Side-chain substitutions in a minibinder against a Ligilactobacillus MPN domain-containing protein

The binder covered two helices and their adjoining loops on an MPN domain-containing protein from Ligilactobacillus, a surface that combined hydrophobic side chains with several arginines. All structures and outcomes below were computed, and none was measured.

Target sequence: MAKFSSAALTDRELLTFLFEQHYSQNKSKQLVDKFFKEYESLGYLEYFTLTDWQKFLADADKAAVFASLCEFARRYRSQRHLNLGQIYSSKEVGEFLIERLGANKQECLVLLVLDNKNQLLDMKTIFKGTLNSSLVHPREIFNFALRYSAARFMVAHNHPSGNLQPSQNDLAMTKRLQQAGEIMGIELLDHIIVGNDNYLSMREEGIIN

Starting sequence of the 66-residue minibinder: RKFKDWTREERRRFLENLRRKYQRMTEEQRREIFDILFDVLEEEFGGDLPEFESLEDIMRWLEEPR

Co-folded model of the target and the binder:
Amino acid sequence: MAKFSSAALTDRELLTFLFEQHYSQNKSKQLVDKFFKEYESLGYLEYFTLTDWQKFLADADKAAVFASLCEFARRYRSQRHLNLGQIYSSKEVGEFLIERLGANKQECLVLLVLDNKNQLLDMKTIFKGTLNSSLVHPREIFNFALRYSAARFMVAHNHPSGNLQPSQNDLAMTKRLQQAGEIMGIELLDHIIVGNDNYLSMREEGIIN
Amino acid sequence: RKFKDWTREERRRFLENLRRKYQRMTEEQRREIFDILFDVLEEEFGGDLPEFESLEDIMRWLEEPR
Repeated sequence: MAKFSSAALTDRELLTFLFEQHYSQNKSKQLVDKFFKEYESLGYLEYFTLTDWQKFLADADKAAVFASLCEFARRYRSQRHLNLGQIYSSKEVGEFLIERLGANKQECLVLLVLDNKNQLLDMKTIFKGTLNSSLVHPREIFNFALRYSAARFMVAHNHPSGNLQPSQNDLAMTKRLQQAGEIMGIELLDHIIVGNDNYLSMREEGIIN
Repeated sequence: RKFKDWTREERRRFLENLRRKYQRMTEEQRREIFDILFDVLEEEFGGDLPEFESLEDIMRWLEEPR
């Protein structure tokens, strides 16, 4: 006898099941078809506001239900125990950041500051409303890092397109931060670019040594 | 933790590193490091800072006992 398993469901089947708790089977299928016609994955729900749900469902009570479900998931995701502890690889950080940044519709930058044993001391998300990362100034990075007596740092940002290729602005920013870090004694270990489900590490690619 | 809360040993090592690299910095690098440190110091110390004109001024100020 097969046992119900949410983990065995496809994304479509899962979303269909959730809608069926509030709608008929026919209406639920229509909503799922509508969702995946406009969006390619459940990941796009990361950014759905109450207003987005109201527009999608045209039903205020149901919109509140699904907006609350998404808020629950955001809180679960953000409160998930993360113990990077001592960081040993770019892959470890990249996979963590995919979950944190991969669904973002806007480009944003994250700074991770580390001690001389590569223990993560803190992490700060620097939000930018534009895709032009050349506006990131070393003063902001090192102001934060100096407060922690950091020995090393990493930076990461997402490409909402999913394209992992560094732009010329990304490369220029990386070089500038690397040069300032060498002078300040706070080494830039890596610059990680995050797509939807994957990452690129400039260290792994040989762009930074 | 704030930069002003660093131990004397942490501050000394930071300054020794800057001093060691100072002669090889270009003027543009010196200005960039000046701007970084000035912003940190102004945020933490406010109007109690002297008038700094150069990175050397900041390094001397940080080397003084407090």

One target helix presented P138, R139, F142, N143, L146 and R147, and the other presented R176, A180, E182, I183 and M184. The binder met them mainly with two helices of its own. Throughout, residues numbered above 130 belong to the target and the rest to the binder. Each round was compared with the parent sequence, the best design up to that point, and only improvements were carried forward.

Engineered into the starting sequence in round 1, M25V, E32W and I33F loosened predicted binding. M25 had rested against I183, I33 against I183 and M184, and E32 had formed a salt bridge with R176. Tryptophan could not supply that charge, and two aromatic rings may have crowded helix 2, but the variant gave no reliable pose in which to check this.

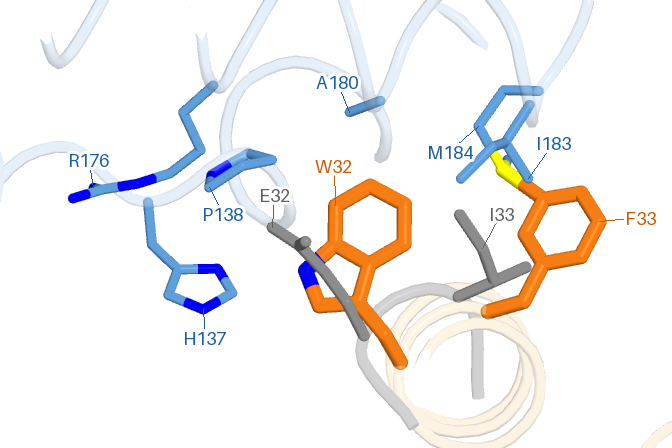
I33F and E32W near target P138, R176, I183 and M184, with old side chains in gray, new ones in orange and target residues in blue. Each close-up shows one of several predicted models, with close polar atoms joined by dashes; a bond that most other predictions lack is treated as absent in the text.

Round 2 concerned K21H and D39S, which together helped predicted binding. In helix 1, H21 lay against E182 and I183 without the lysine's hydrogen bond to the E182 backbone, while N17 gained a bond to that backbone. In helix 2, S39 still touched R139 but gave up the salt bridge. The new arrangement apparently outweighed these losses, and both substitutions entered the parent sequence.

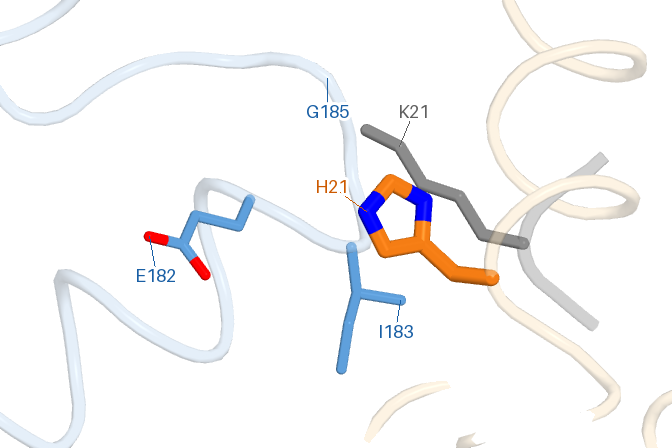
K21H beside target E182, I183 and G185.

Predicted affinity after L18I, in round 3, stood above that of the parent sequence, and the substitution was kept. Both side chains reached from helix 1 to I183, so the contacts alone did not explain the gain. Isoleucine, which branches closer to the backbone, may have fitted more snugly.

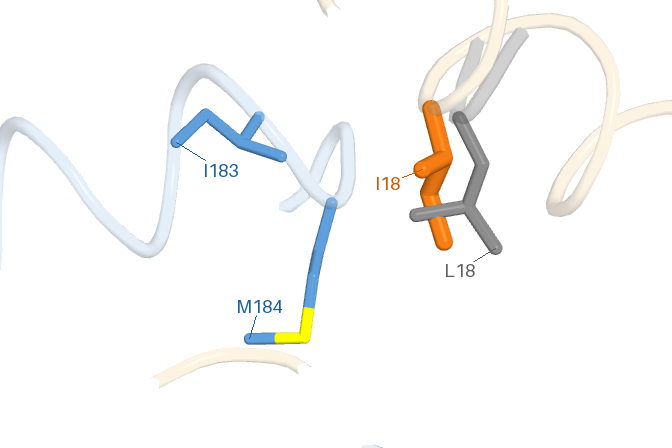
L18I beside target I183 and M184.

In round 4, the computed affinity of E32Q was classed as compromised. The glutamate in helix 2 had packed against P138 and paired with R176, whereas glutamine only grazed those residues and A180. Because the two side chains are similar in size, the loss pointed to the value of a negative charge opposite R176.

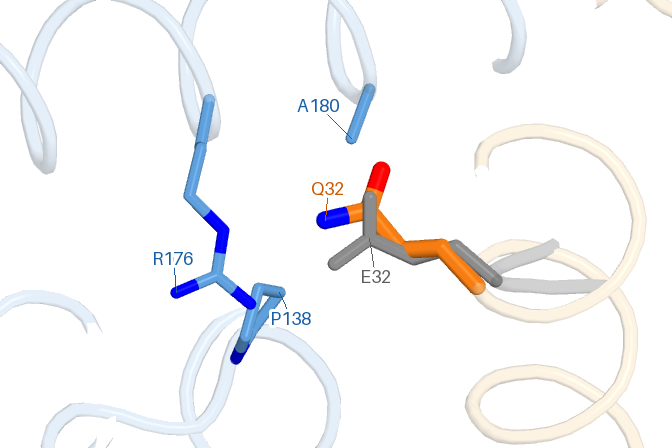
E32Q with target P138, R176 and A180.

Following F3Q, I36V and V40E in round 5, the modelled complex was far less stable. The smaller V36 no longer reached P138, while E40 in helix 2 and Q3 in the N-terminal loop brought polar groups against hydrophobic L146. S39 gained a hydrogen bond to N143, but those from E43 to N143 and from R1 to S149 disappeared. No single substitution could be blamed.

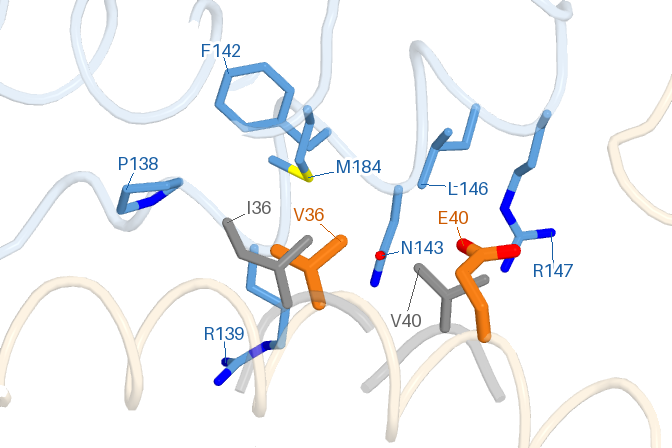
I36V and V40E among target P138, F142, N143 and L146.

Introduced in round 6, F14W and E32R greatly weakened predicted binding, and the binder could not be placed with confidence. F14 in helix 1 had contacted L146 and M184, where tryptophan may have been too bulky. Arginine at position 32 replaced the acidic partner of R176 with a probably repulsive charge.

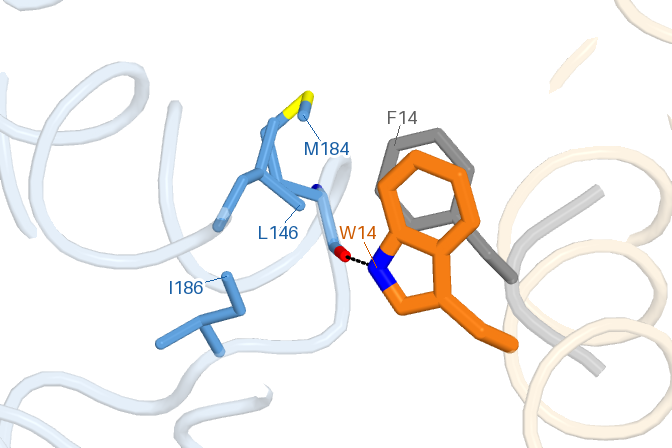
F14W near target L146, M184 and I186.

Round 7 turned to N17Y, S39Q and E44W, which badly hurt predicted binding. Each new side chain found partners: Y17 met M184 and G185, Q39 hydrogen-bonded to R139, and W44 lay on L146 and R147. However, the bonds from N17 to the target backbone were gone, I18 left I183, H21 left E182 and R1 lost its bond to S149. The poorer seating of helix 1 plausibly cost more than the additions returned.

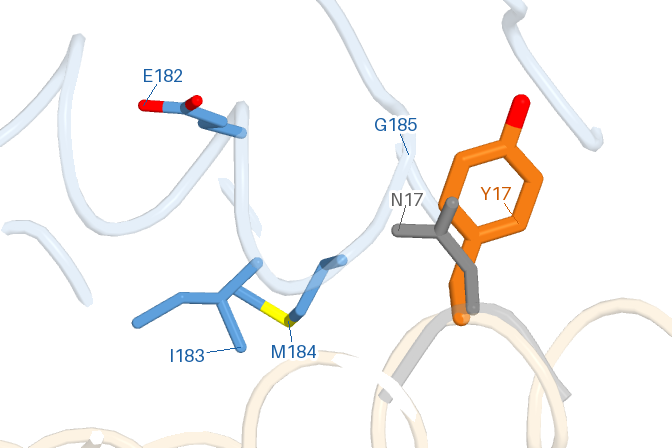
N17Y beside target E182, I183, M184 and G185.

Computed affinity after H21K, in round 8, fell below that of the parent sequence. Lysine recovered its hydrogen bond to the E182 backbone and still lay against E182 and I183, so the contacts offered no explanation. The reversion did isolate one substitution from round 2, showing that histidine was preferred in this background.

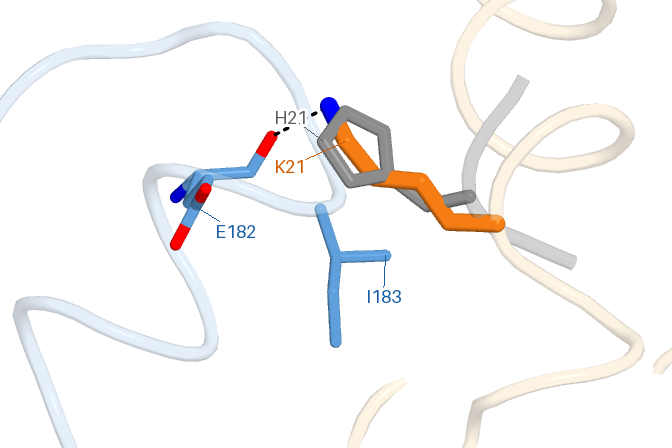
H21K beside target E182 and I183.

For F14L, N17P and E32D in round 9, predicted affinity was classed as improved. P17 exchanged the asparagine's hydrogen bonds for packing against M184 and G185, and neighboring I18 gained contact with M184 and a backbone-to-backbone hydrogen bond with I183. D32 kept the salt bridge to R176, and D35 reached H137. In contrast, L14 only brushed L146 and M184, and R1 and W6 lost contacts around L146 and S149. Closer seating near I183 may have compensated. All three substitutions were carried forward, their separate contributions unresolved.

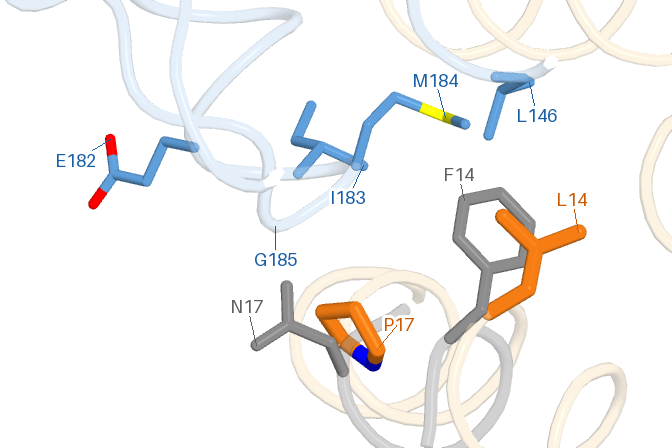
N17P and F14L with target L146, I183, M184 and G185.

Following W6I and I33W in round 10, the complex was predicted to be much less stable and had no dependable pose. Loop residue W6 had been only marginally in contact with the target, whereas I33 had nestled against A180, I183 and M184. Tryptophan may have overfilled that site, although an effect of losing W6 could not be excluded.

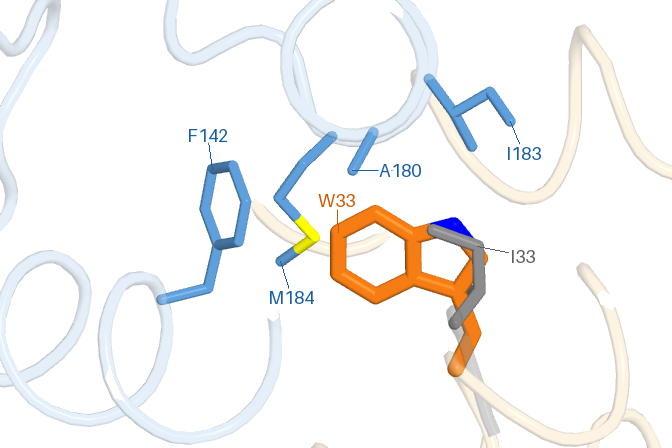
I33W among target F142, A180, I183 and M184.

Built into the parent sequence in round 11, L14D and I36F sharply loosened predicted binding and left the binder's position uncertain. I36 had reached both target helices, touching P138, R139, F142 and M184. A rigid ring may not have fitted there, and aspartate was probably a poor neighbor for L146 and M184.

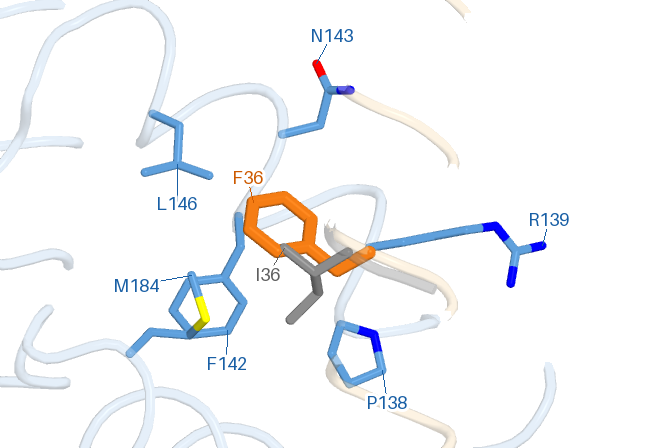
I36F laid onto the parent's pose, near target P138, R139, F142 and M184.

Round 12 examined I36K and G47E, which severely impaired predicted binding. The binder adopted a different pose, with K36 against G185 and away from the isoleucine's former partners. Loop position 47 made no lasting contact before or after. The likeliest reading was that the largely hydrophobic site beside R139 did not accommodate a positive charge.

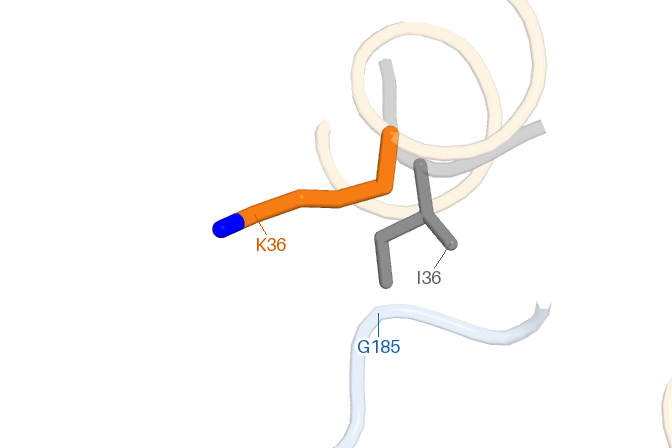
I36K near target G185, with the old binder laid onto the new pose.

Expected affinity after W6L and M25K, in round 13, stood far below that of the parent sequence, and no trustworthy pose emerged. M25, in the loop between the binder's helices, had helped cover I183, a role less suited to charged lysine. W6 might also have supported the binder's own fold, but its faint target contacts could not settle this.

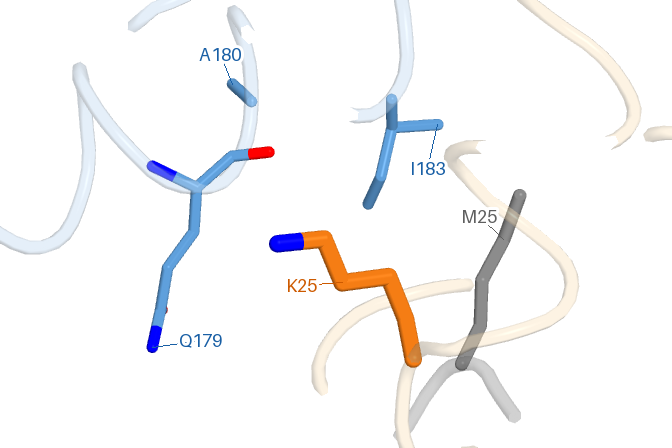
M25K laid onto the parent's pose, near target Q179, A180 and I183.

In round 14, D32A and E43D left computed affinity heavily compromised. A32 lost both the contact with P138 and the salt bridge to R176, whereas D43 in helix 2 kept the hydrogen bond to N143 and added a salt bridge to R147. Together with round 4, this suggested that the missing acid at position 32 was the main cost.

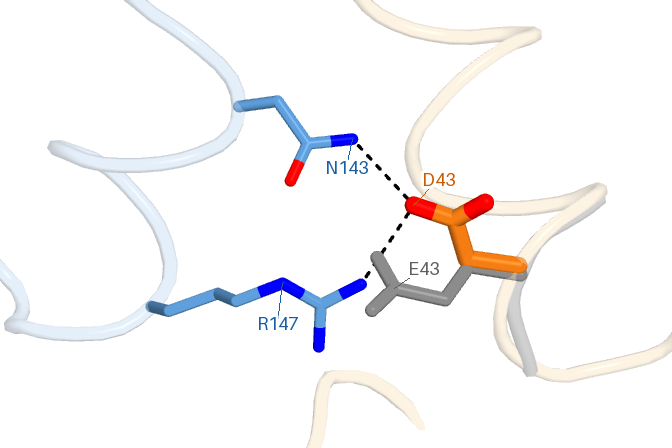
E43D with target N143 and R147.

Following P17L, D32Q and D35Q in round 15, the modelled complex was far less stable, with no well-defined binding mode. P17 had fitted against M184 and G185, D32 had paired with R176, and D35 had hydrogen-bonded to H137 while lying against R139. Neutralizing two acids that faced arginines probably weakened attraction, and replacing the proline may have added to the loss.

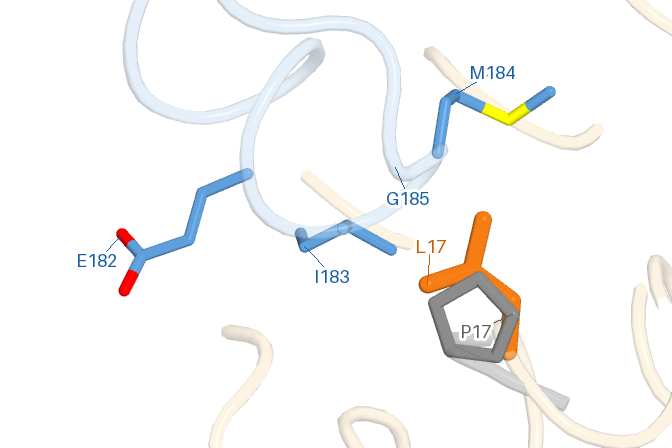
P17L laid onto the parent's pose, near target I183, M184 and G185.

Engineered into the parent sequence in round 16, D32E, I33F and E43S greatly loosened predicted binding and yielded no reliable pose. Glutamate at position 32 had paired with R176 in earlier designs, making it the least likely cause. Phenylalanine may have crowded A180, I183 and M184, and serine may have been too short to reach N143 as E43 had.

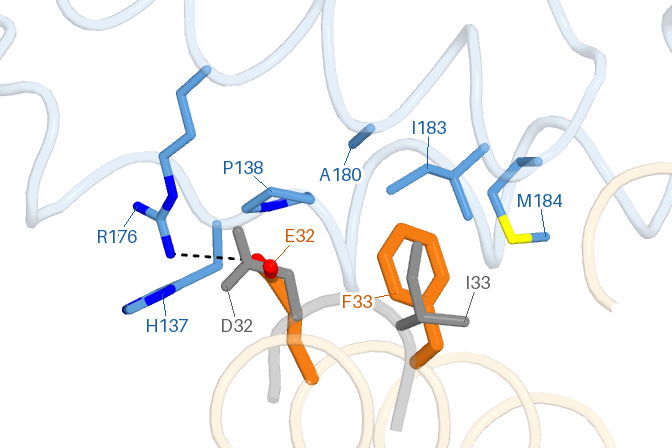
I33F and D32E near target P138, R176, A180, I183 and M184.

Round 17 involved L14D, I18V and D35F, which did great harm to predicted binding. D14 made no persistent target contact, V18 kept its backbone bond to I183 but lost M184, and F35 lay against H137 and R139 without the aspartate's charge or hydrogen bond. Both binder helices thus gave up interactions, and either could have accounted for the decline.

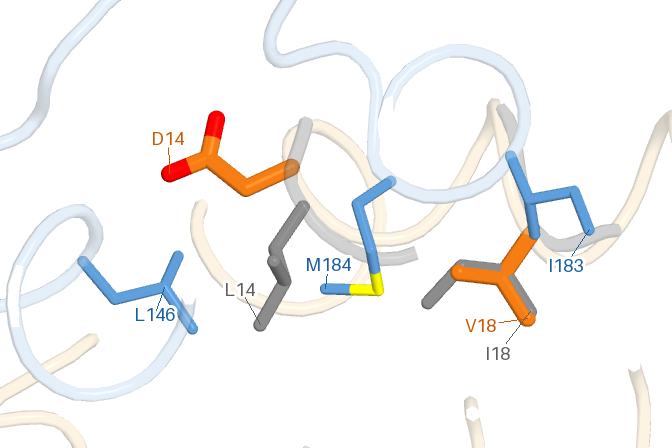
I18V and L14D with target L146, I183 and M184.

Predicted affinity after I18A, in round 18, stood far below that of the parent sequence. The backbone hydrogen bond to I183 survived, but alanine's methyl group did not pack against I183 or M184. This single substitution indicated that the backbone bond was insufficient without hydrophobic bulk beside it.

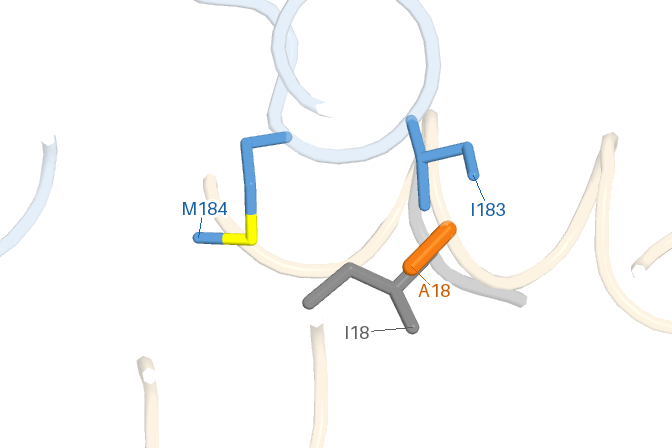
I18A beside target I183 and M184.

The best design overall came from round 9 and carried F14L, N17P, L18I, K21H, E32D and D39S. Its interface was modelled with confidence, and its predicted binding was far better than that of the starting design.

Final sequence: RKFKDWTREERRRLLEPIRRHYQRMTEEQRRDIFDILFSVLEEEFGGDLPEFESLEDIMRWLEEPR

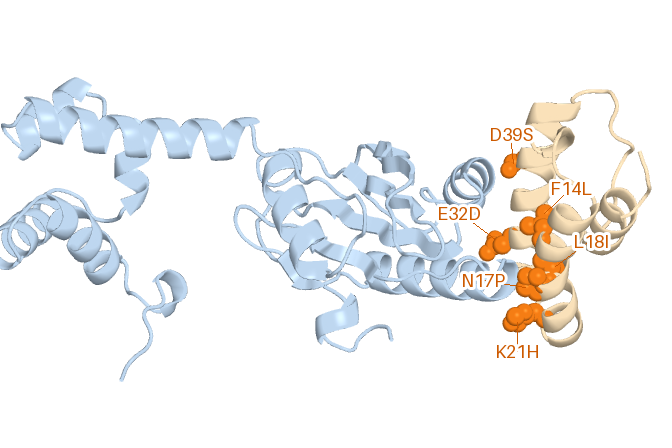
The whole final complex, with the target in pale blue, the binder in pale orange and side chains that differ from the start as orange spheres.

Taken together, the predictions favored close hydrophobic coverage of target I183 and M184, extending toward P138 and F142. Isoleucines at binder positions 18, 33 and 36 carried this core, bordered by P17, H21, M25 and Q29. Around it, they favored an acid at position 32 opposite R176, while the best design also placed D35 against H137 and R139 and used S39 and E43 to hydrogen-bond with N143. Single substitutions supported isoleucine at 18, histidine at 21 and a negative charge at 32; the other preferences rested on combined changes. With that caution, the features to avoid were a smaller side chain at 18, aromatic rings at 33 or 36, charges at 14, 25, 36 or 40, and loss of the acids facing the target's arginines at 32 and 35.